Scientist: The target is the honeybee (Apis) Rad60/SUMO-like domain-containing protein, possibly just one domain of it: MILNNVMEKNDNNICMIKIQTTNKKNLTIFVKRDENFKTLLEKCAQEFNIEKSKIKLYFDGELIAVMDTPDSLEIEDEACFDLQFFFLINIYN

The starting nanobody, numbered sequentially, is: QVQLVESGGGSVQAGGSLRLSCAASGSVSSINAMAWFRQAPGKGREGVAVILGSTKYADAVKGRFTISQDNAKNTLYLQMNSLKPEDTAMYYCAAETRDSSVMLFSTGNPDDYWGQGTQVTVSS

This is the structural model for those sequences.
């Protein structure tokens, strides 16, 4: 049964954001406004098959701290973020 | 394990309507959220509508699309009215099985499930 176990949280303030990447077309995602960006970065790392330590998220040119939330940054719907990849690969040995 | 099967896509003239269905099977009681996404050629996958206790819509579809569910049939719906050529895309049903507040619905995440998609084509 789909969504039969509805969560009792009344903080269903969902924010829709866009993520631009250099390697892929823009993504549109839904996040809770009180959710920190740590989870988003983890899911982005999985989407691109890369370690989460090798990605960083920017808004208006400023690095997003992983403990920030859409609410703490007063993010509006359809806000556009830049996801940057850091390919510091150890190819020695 | 969750399986999702979309149907109801097709071709329609601008101003027309379509209703998409997504039949869920398997461990459906583990589903925490469901959503519709779409992807046009050459573009990234974008969220269209989500249901998680409440509903949320992309600005581009607000007032035209309605997400709903029928728990007796384990089916998610997307009623699409006043269709425009820019709505042309492959539409995907997605489900998240973790108690997660982030609805990215990644293709590489074992807790995220996707259907095969159904094509919607809107001609002017």
């Amino acid at each position: 049964m789909i969504l039969n176990n509805v969560m009792e949280k009344n903080d269903n303030n969902i924010c829709m954001i866009k993520i631009q990447t250099t390697n892929k077309k823009n993504l549109t995602i839904f996040v809770k406004r009180d959710e920190n960006f740590k989870t988003l970065l983890e899911k982005c790392a999985q989407e691109f098959n890369i370690e989460k330590s090798k990605i960083k998220l920017y808004f208006d040119g400023e690095l997003i701290a992983v403990m920030d939330t859409p609410d703490s940054l007063e993010i509006e719907d359809e806000a556009c973020f830049d996801l940057q990849f850091f390919f510091l690969i150890n190819i020695y040995n | 394990q969750v399986q999702l099967v979309e149907s109801g896509g097709g071709s329609v003239q601008a101003g027309g309507s379509l209703r998409l269905s997504c039949a869920a099977s398997g461990s459906v009681s583990s589903i925490n959220a469901m959503a519709w996404f779409r992807q046009a050629p050459g573009k990234g996958r974008e969220g269209v509508a989500v249901i998680l206790g409440s509903t949320k819509y992309a600005d581009a579809v607000k007032g035209r699309f309605t997400i709903s569910q029928d728990n007796a049939k384990n089916t998610l719906y997307l009623q699409m009215n006043s269709l425009k050529p820019e709505d042309t895309a492959m539409y995907y049903c997605a489900a998240e099985t973790r108690d997660s507040s982030v609805m990215l619905f990644s293709t590489g995440n074992p807790d995220d499930y996707w259907g095969q998609g159904t094509q919607v084509t809107v001609s002017s």

Every structure and every change in binding here is computed, not measured.

Evaluate p.Glu96Met. The binder's Glu96, in CDR3, forms a salt bridge with target Lys43.

Colleague: Predicted affinity decreases, and no reliable binding mode emerges. Methionine is uncharged, so losing the salt bridge probably matters.

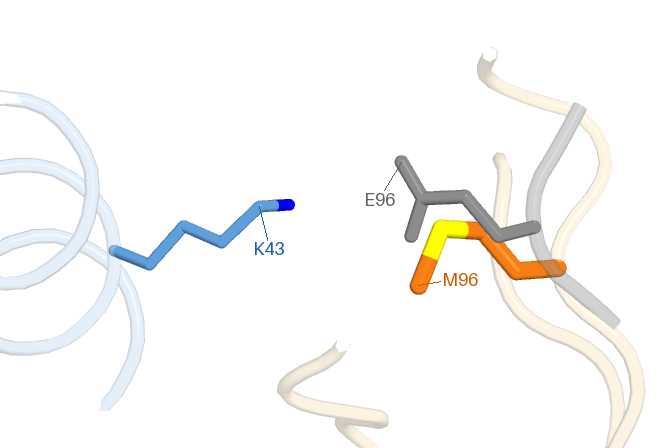
Close-up of p.Glu96Met beside target Lys43, with the old side chain gray, the new one orange and target residues blue. Throughout, dashed lines are the polar contacts of just the one model drawn; the text counts only contacts that most of the models share.

Scientist: Any binding penalty from p.Asp59Tyr? This CDR2 aspartate lies against the target's like-charged Glu78 and hydrogen-bonds to it through its backbone.

Colleague: None predicted, and no bonus either. Tyrosine keeps the backbone bond and rests against target Asp77 and Glu78. Removing the repulsion apparently buys little.

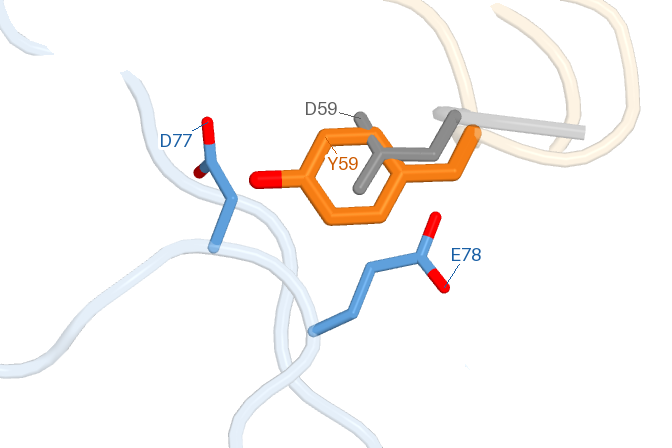
p.Asp59Tyr with target Asp77 and Glu78.

Scientist: Would p.Leu52Gln, p.Gly53Asn, p.Asp99Tyr and p.Leu104Gly together strengthen the grip? The first three positions only graze the target, while CDR3's Leu104 sits against target Ile29 and Lys43.

Colleague: No, the modelled grip weakens, and the binder's placement becomes uncertain. Stripping away Leu104's hydrophobic side chain is a plausible cause, but it isn't isolated.

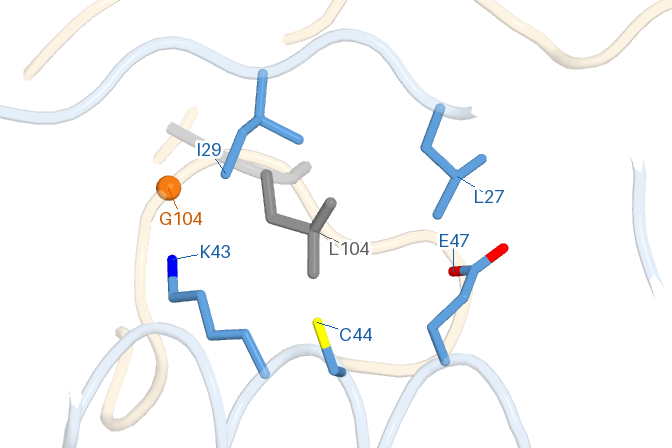
p.Leu104Gly laid onto the earlier pose, near target Leu27, Ile29 and Lys43.

Scientist: Is the p.Phe105Asn design a stronger binder than the starting one? This CDR3 phenylalanine has no consistent contact with the target.

Colleague: Yes, it is predicted to be stronger and becomes the current lead. Asn105 settles against target Leu27. A smaller, polar residue may let the loop approach that strand more closely.

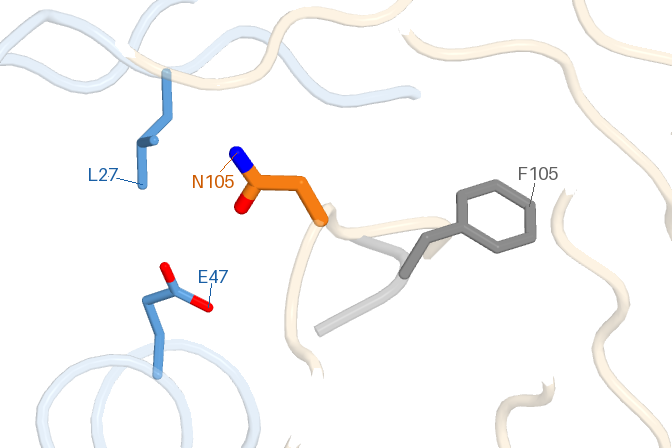
p.Phe105Asn with target Leu27 and Glu47.

Scientist: What does p.Asn105Asp do to affinity, given that asparagine's contact with target Leu27?

Colleague: Nothing meaningful in the prediction, so Asn105 stays. Aspartate makes a backbone-to-backbone hydrogen bond with target Thr28. The two side chains are similar in size, which may matter more here than charge.

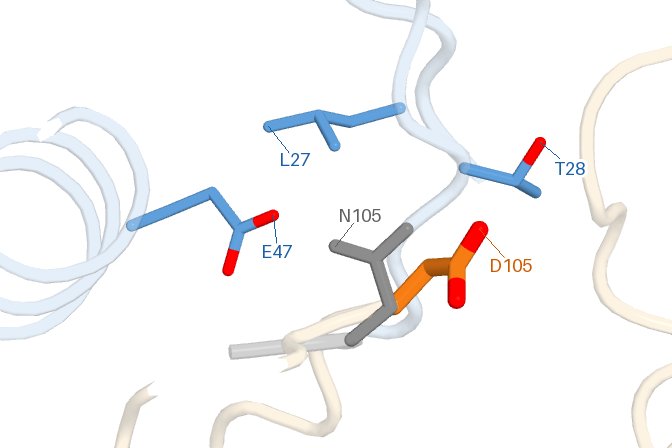
p.Asn105Asp with target Leu27, Thr28 and Glu47.

Scientist: Evaluate p.Val28Gly, p.Leu52Ile, p.Ser54Arg and p.Asp112Tyr together. On the target, Val28 touches Ile2, Leu52 touches Ile14 and Lys32, Ser54 touches Asp11, and Asp112 forms a salt bridge with Lys43.

Colleague: Predicted affinity decreases sharply, with no dependable pose. Again an acidic partner of target Lys43 is gone, though any of the substitutions could contribute.

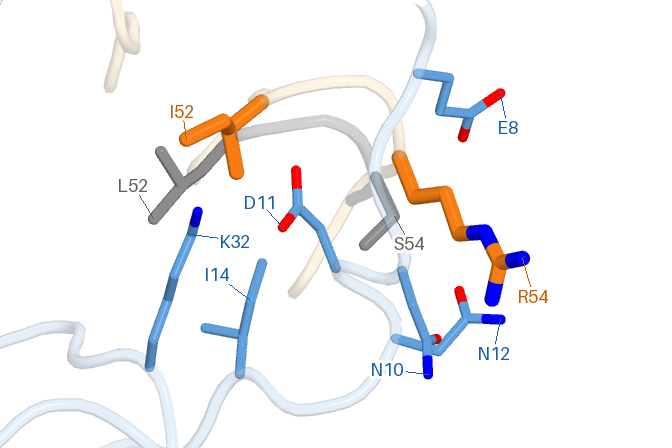
p.Ser54Arg and p.Leu52Ile laid onto the earlier pose, near target Asp11, Ile14 and Lys32.

Scientist: Any penalty from p.Tyr57Asn? This CDR2 tyrosine makes no lasting target contact.

Colleague: Neither penalty nor bonus is expected, and Tyr57 stays. Asparagine doesn't engage the target either. The binder's Lys56 loses its hydrogen bond to the backbone of target Ile14, apparently at little cost.

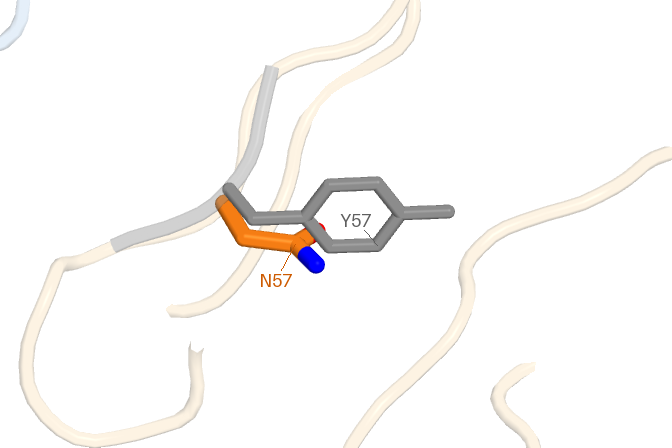
p.Tyr57Asn, with no target residue close enough to draw.

Scientist: Would p.Ser106Glu strengthen the grip? In the current lead, this CDR3 serine just brushes target Glu47.

Colleague: No, it weakens the predicted grip. Glu106 presses against Glu47, and the negative charges probably repel. The binder also loses contacts with target Ile2 and Glu35.

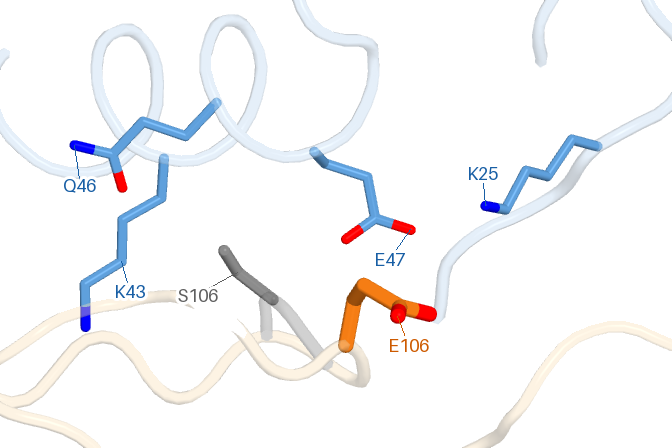
p.Ser106Glu with target Lys25, Lys43, Gln46 and Glu47.

Scientist: Is the p.Leu52Phe design stronger than the current lead? Leu52, in CDR2, rests on target Ile14 and Lys32.

Colleague: No, they are modelled as equivalent, so leucine stays. Phenylalanine reaches the same residues, while the binder's Met103 slips off target Phe30. The ring seems tolerated without adding anything.

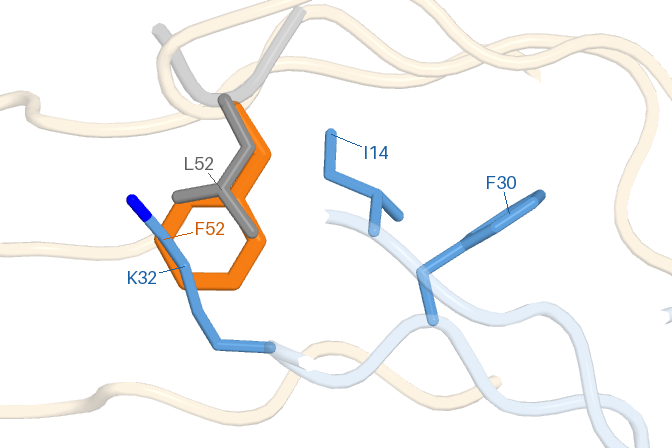
p.Leu52Phe with target Ile14, Phe30 and Lys32.

Scientist: What do p.Ser29Trp, p.Ser54His, p.Glu96Trp and p.Asn105Lys do together? Ser29 skims target Met1 and Asn4, Ser54 meets Asp11, Glu96 pairs with Lys43, and Asn105 contacts Leu27.

Colleague: They lower predicted affinity and leave the pose unresolved. Replacing Glu96 alone was already harmful, so it is a suspect, though all the new residues are also bulkier.

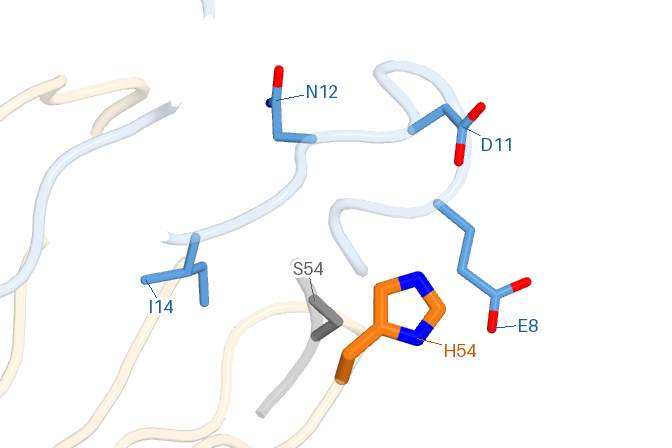
p.Ser54His with target Glu8, Asp11, Asn12 and Ile14.

Scientist: Evaluate p.Ser29Ala alone, at that CDR1 position skimming target Met1 and Asn4.

Colleague: There is no discernible effect on computed affinity, and serine stays. Alanine makes no persistent contact, suggesting that the hydroxyl contributes little.

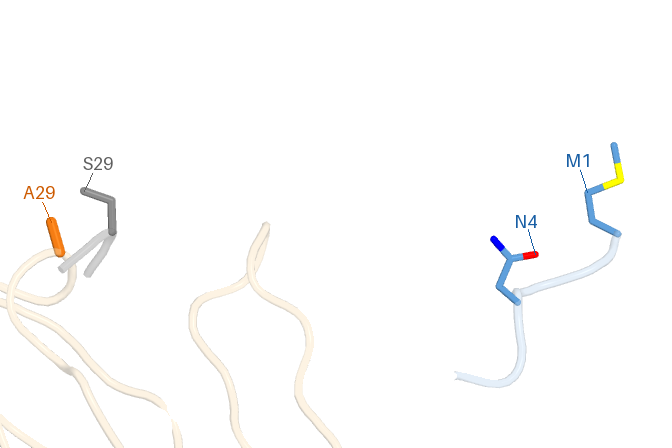
p.Ser29Ala with target Met1 and Asn4.

Scientist: Any penalty from combining p.Met34Tyr, p.Lys56Tyr, p.Val102Thr and p.Met103Asn? Met34 touches target Ile2 and Leu3. Lys56 lies on Ile14 and Phe30 and pairs with Asp77. Val102 nestles among Val31, Thr39, Leu40 and Lys43, and Met103 lies on Phe30, bonding backbone to backbone.

Colleague: Yes, a large predicted penalty, and no convincing complex forms. Putting polar groups at binder positions 102 and 103 probably suits that hydrophobic surface poorly, but the effects can't be separated.

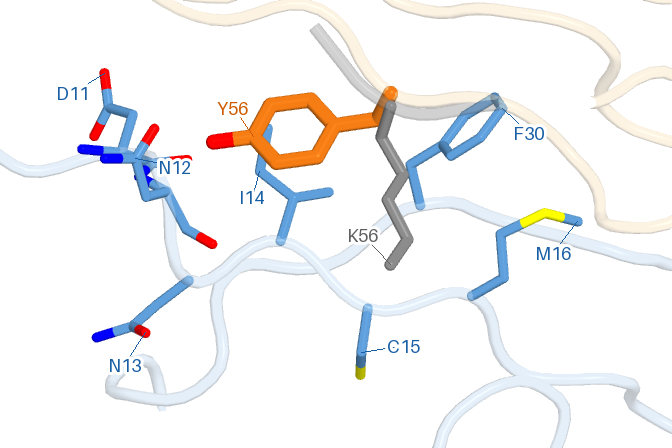
p.Lys56Tyr laid onto the earlier pose, near target Ile14, Met16 and Phe30.

Scientist: Would p.Gly108Asn strengthen the grip? This CDR3 glycine hardly reaches target Gln46.

Colleague: Yes, it strengthens predicted binding, and this design is now the current lead. Asn108 lies against target Glu47, hydrogen-bonding to it through both backbone and side chain. The binder's Thr107 also bonds to Glu47, and Leu52 reaches target Val31. A neutral amide likely suits this acidic spot on the helix by offering hydrogen bonds without repulsion.

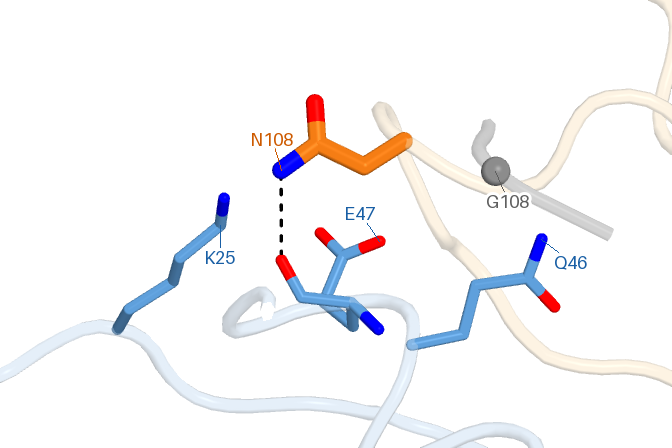
p.Gly108Asn with target Lys25, Gln46 and Glu47.

Scientist: Is the p.Leu52Tyr design stronger than the current lead? Leu52 now contacts target Ile14, Val31 and Lys32.

Colleague: No, it is predicted to be weaker. Tyrosine keeps only Lys32. Since phenylalanine was tolerated, the hydroxyl may be unwelcome beside these hydrophobic residues, although that comparison involved an earlier lead.

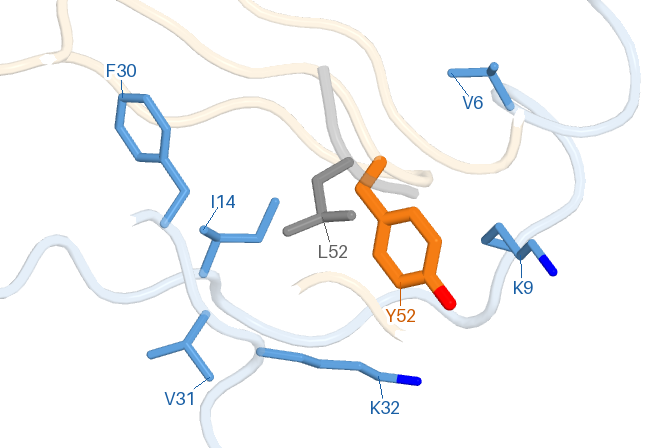
p.Leu52Tyr with target Ile14, Phe30, Val31 and Lys32.

Scientist: What do p.Ser54Trp, p.Ser100His, p.Asn108Lys and p.Asn109Asp do together? Ser54 touches target Lys9, Ser100 touches Thr39, Asn108 bonds to Glu47, and Asn109 touches Gln46.

Colleague: They lower predicted affinity greatly. Trp54 meets target Asn10 and Asn12, His100 keeps Thr39, and Asp109 gains a salt bridge with Lys43. But Lys108 trades Glu47 for Gln46, and the binder's Asn105 loses the hydrogen bonds it now makes to target Thr28. Those losses may outweigh the new charge pair.

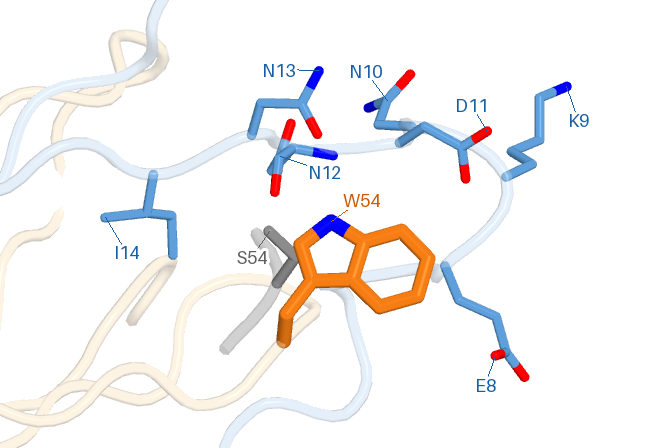
p.Ser54Trp beside the target stretch from Glu8 to Ile14.

Scientist: Evaluate p.Met34Val, p.Thr55Asp, p.Leu104Val and p.Ser106Tyr together. Met34 contacts target Ile2 and Leu3, and Leu104 contacts Leu27, Ile29 and Lys43. Thr55 grazes the loop around Asn10, and Ser106 grazes Glu47.

Colleague: Predicted affinity decreases. Val34 scarcely reaches target Leu3, Val104 loses Leu27, and Asp55 remains peripheral. Tyr106 gains contact with target Lys25, Leu27 and Glu47, perhaps too little to offset the shortened hydrophobic side chains.

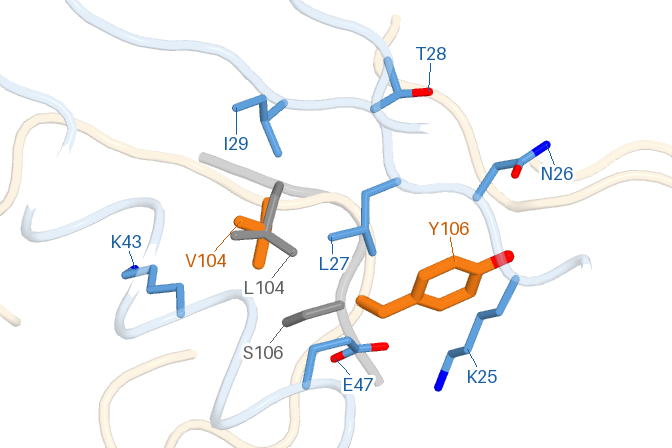
p.Leu104Val and p.Ser106Tyr with target Lys25, Leu27, Ile29, Lys43 and Glu47.

Scientist: Any penalty from p.Leu52Asn, p.Asp59Tyr, p.Ser101Glu and p.Met103Val? Leu52 contacts target Ile14, Val31 and Lys32, and Asp59 bonds to Glu78. Ser101 touches Lys32 and bonds to Glu35, while Met103 holds Phe30.

Colleague: Yes, a penalty is predicted. Asn52 keeps only target Ile14, Tyr59 retains its backbone bond, and Glu101 and Val103 disengage. Glu101 may be repelled by target Glu35. Tyr59 was neutral alone, so the other substitutions are likelier causes.

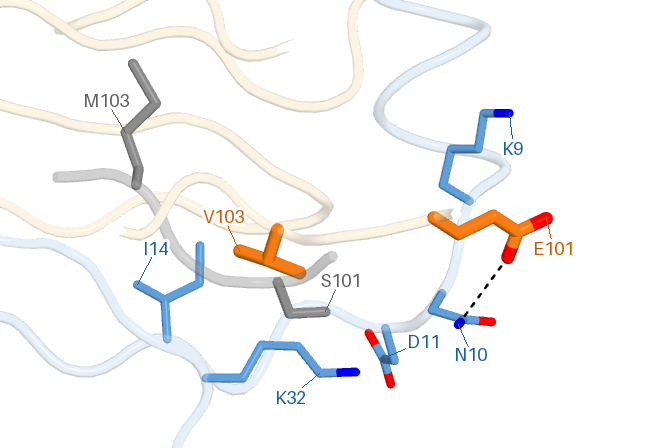
p.Ser101Glu and p.Met103Val, with the old binder laid onto the new pose, near target Asp11, Ile14 and Lys32.

Scientist: Would p.Ser54Gly, p.Lys56Leu, p.Ser101Gly and p.Thr107Asp strengthen the grip? Ser54 touches target Lys9. Lys56 lies on Ile14 and Phe30 and pairs with Asp77. Ser101 bonds to Glu35, and Thr107 to Glu47.

Colleague: Yes, predicted binding strengthens, making this the current lead. Leu56 gives up the salt bridge but spreads across target Asn10, Ile14, Cys15, Met16 and Phe30, a largely hydrophobic patch. Gly54 makes only slight contact, and Gly101 bonds backbone to backbone with target Lys32. Asp107 forms a salt bridge with target Lys25, despite sitting near Glu47. Better packing and the new charge pair may both help, but no substitution earns the credit alone.

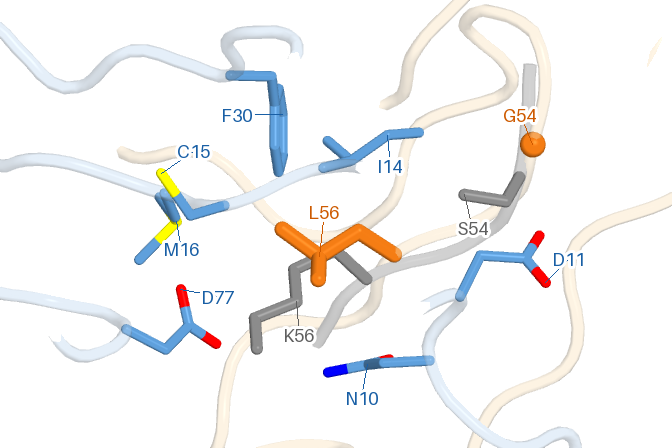
p.Lys56Leu and p.Ser54Gly with target Asn10, Ile14, Cys15, Met16 and Phe30.

Scientist: Is the p.Val50Ile design stronger than the current lead? Val50, in CDR2, sits against target Phe30.

Colleague: No, it is predicted to be far weaker. Isoleucine keeps Phe30 and adds target Ile14, but the binder's Leu52 loses Phe30 and Val31, and Asn105 loses a backbone bond to target Lys25. The extra carbon may wedge a snug interface apart, though the contacts don't fully explain so large a drop.

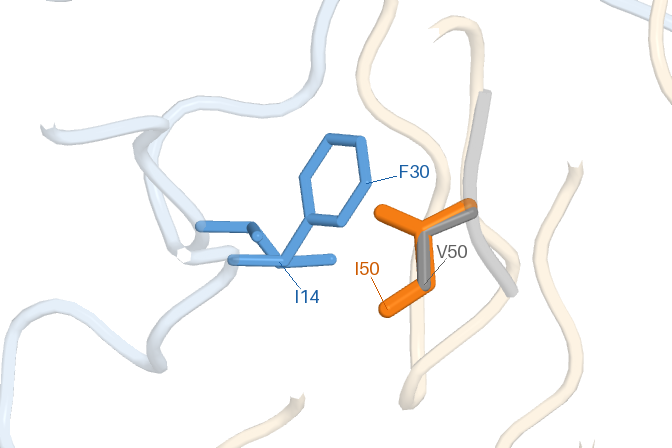
p.Val50Ile with target Ile14 and Phe30.

Scientist: Which design is best overall?

Colleague: The one carrying p.Ser54Gly, p.Lys56Leu, p.Ser101Gly, p.Phe105Asn, p.Thr107Asp and p.Gly108Asn. It is predicted to bind far better than the starting nanobody, with moderate confidence in the modelled interface.

Its sequence is: QVQLVESGGGSVQAGGSLRLSCAASGSVSSINAMAWFRQAPGKGREGVAVILGGTLYADAVKGRFTISQDNAKNTLYLQMNSLKPEDTAMYYCAAETRDSGVMLNSDNNPDDYWGQGTQVTVSS

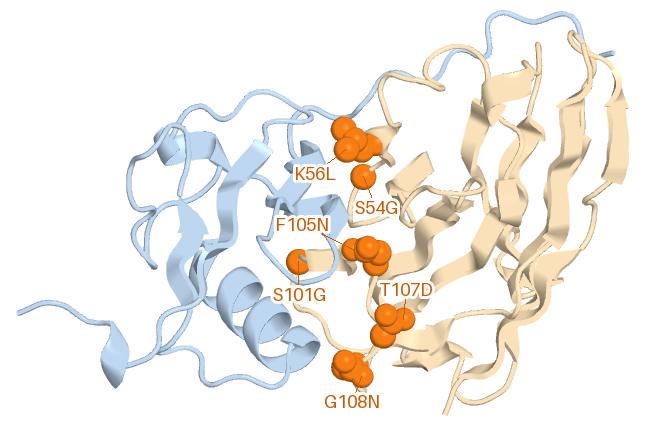
The final complex, with the target pale blue, the binder pale orange and side chains that differ from the start as orange spheres.

Scientist: So what does this target want from a binder?

Colleague: The predictions favor hydrophobic side chains of the right size around the target's Phe30 strand, supplied by the binder's Val50, Leu52 and Leu56. The binder's Val102 and Leu104 extend that packing toward the helix carrying target Lys43. Alongside them, Gly101, Met103 and Asn105 make backbone hydrogen bonds to target Lys32, Phe30 and Thr28, and position 105 does best with a small polar residue.

Around this core, they favor acidic partners for the target's lysines: the binder's Glu96 and Asp112 for Lys43, and Asp107 for Lys25. Target Glu47 suits a neutral hydrogen-bonding residue such as the binder's Asn108.

In the binder, the predictions argue against removing Glu96's charge, enlarging Val50 even slightly, or placing tyrosine at 52 or glutamate at 106. Shrinking Leu104 or making 102 and 103 polar also looks risky, though that evidence comes only from combined substitutions.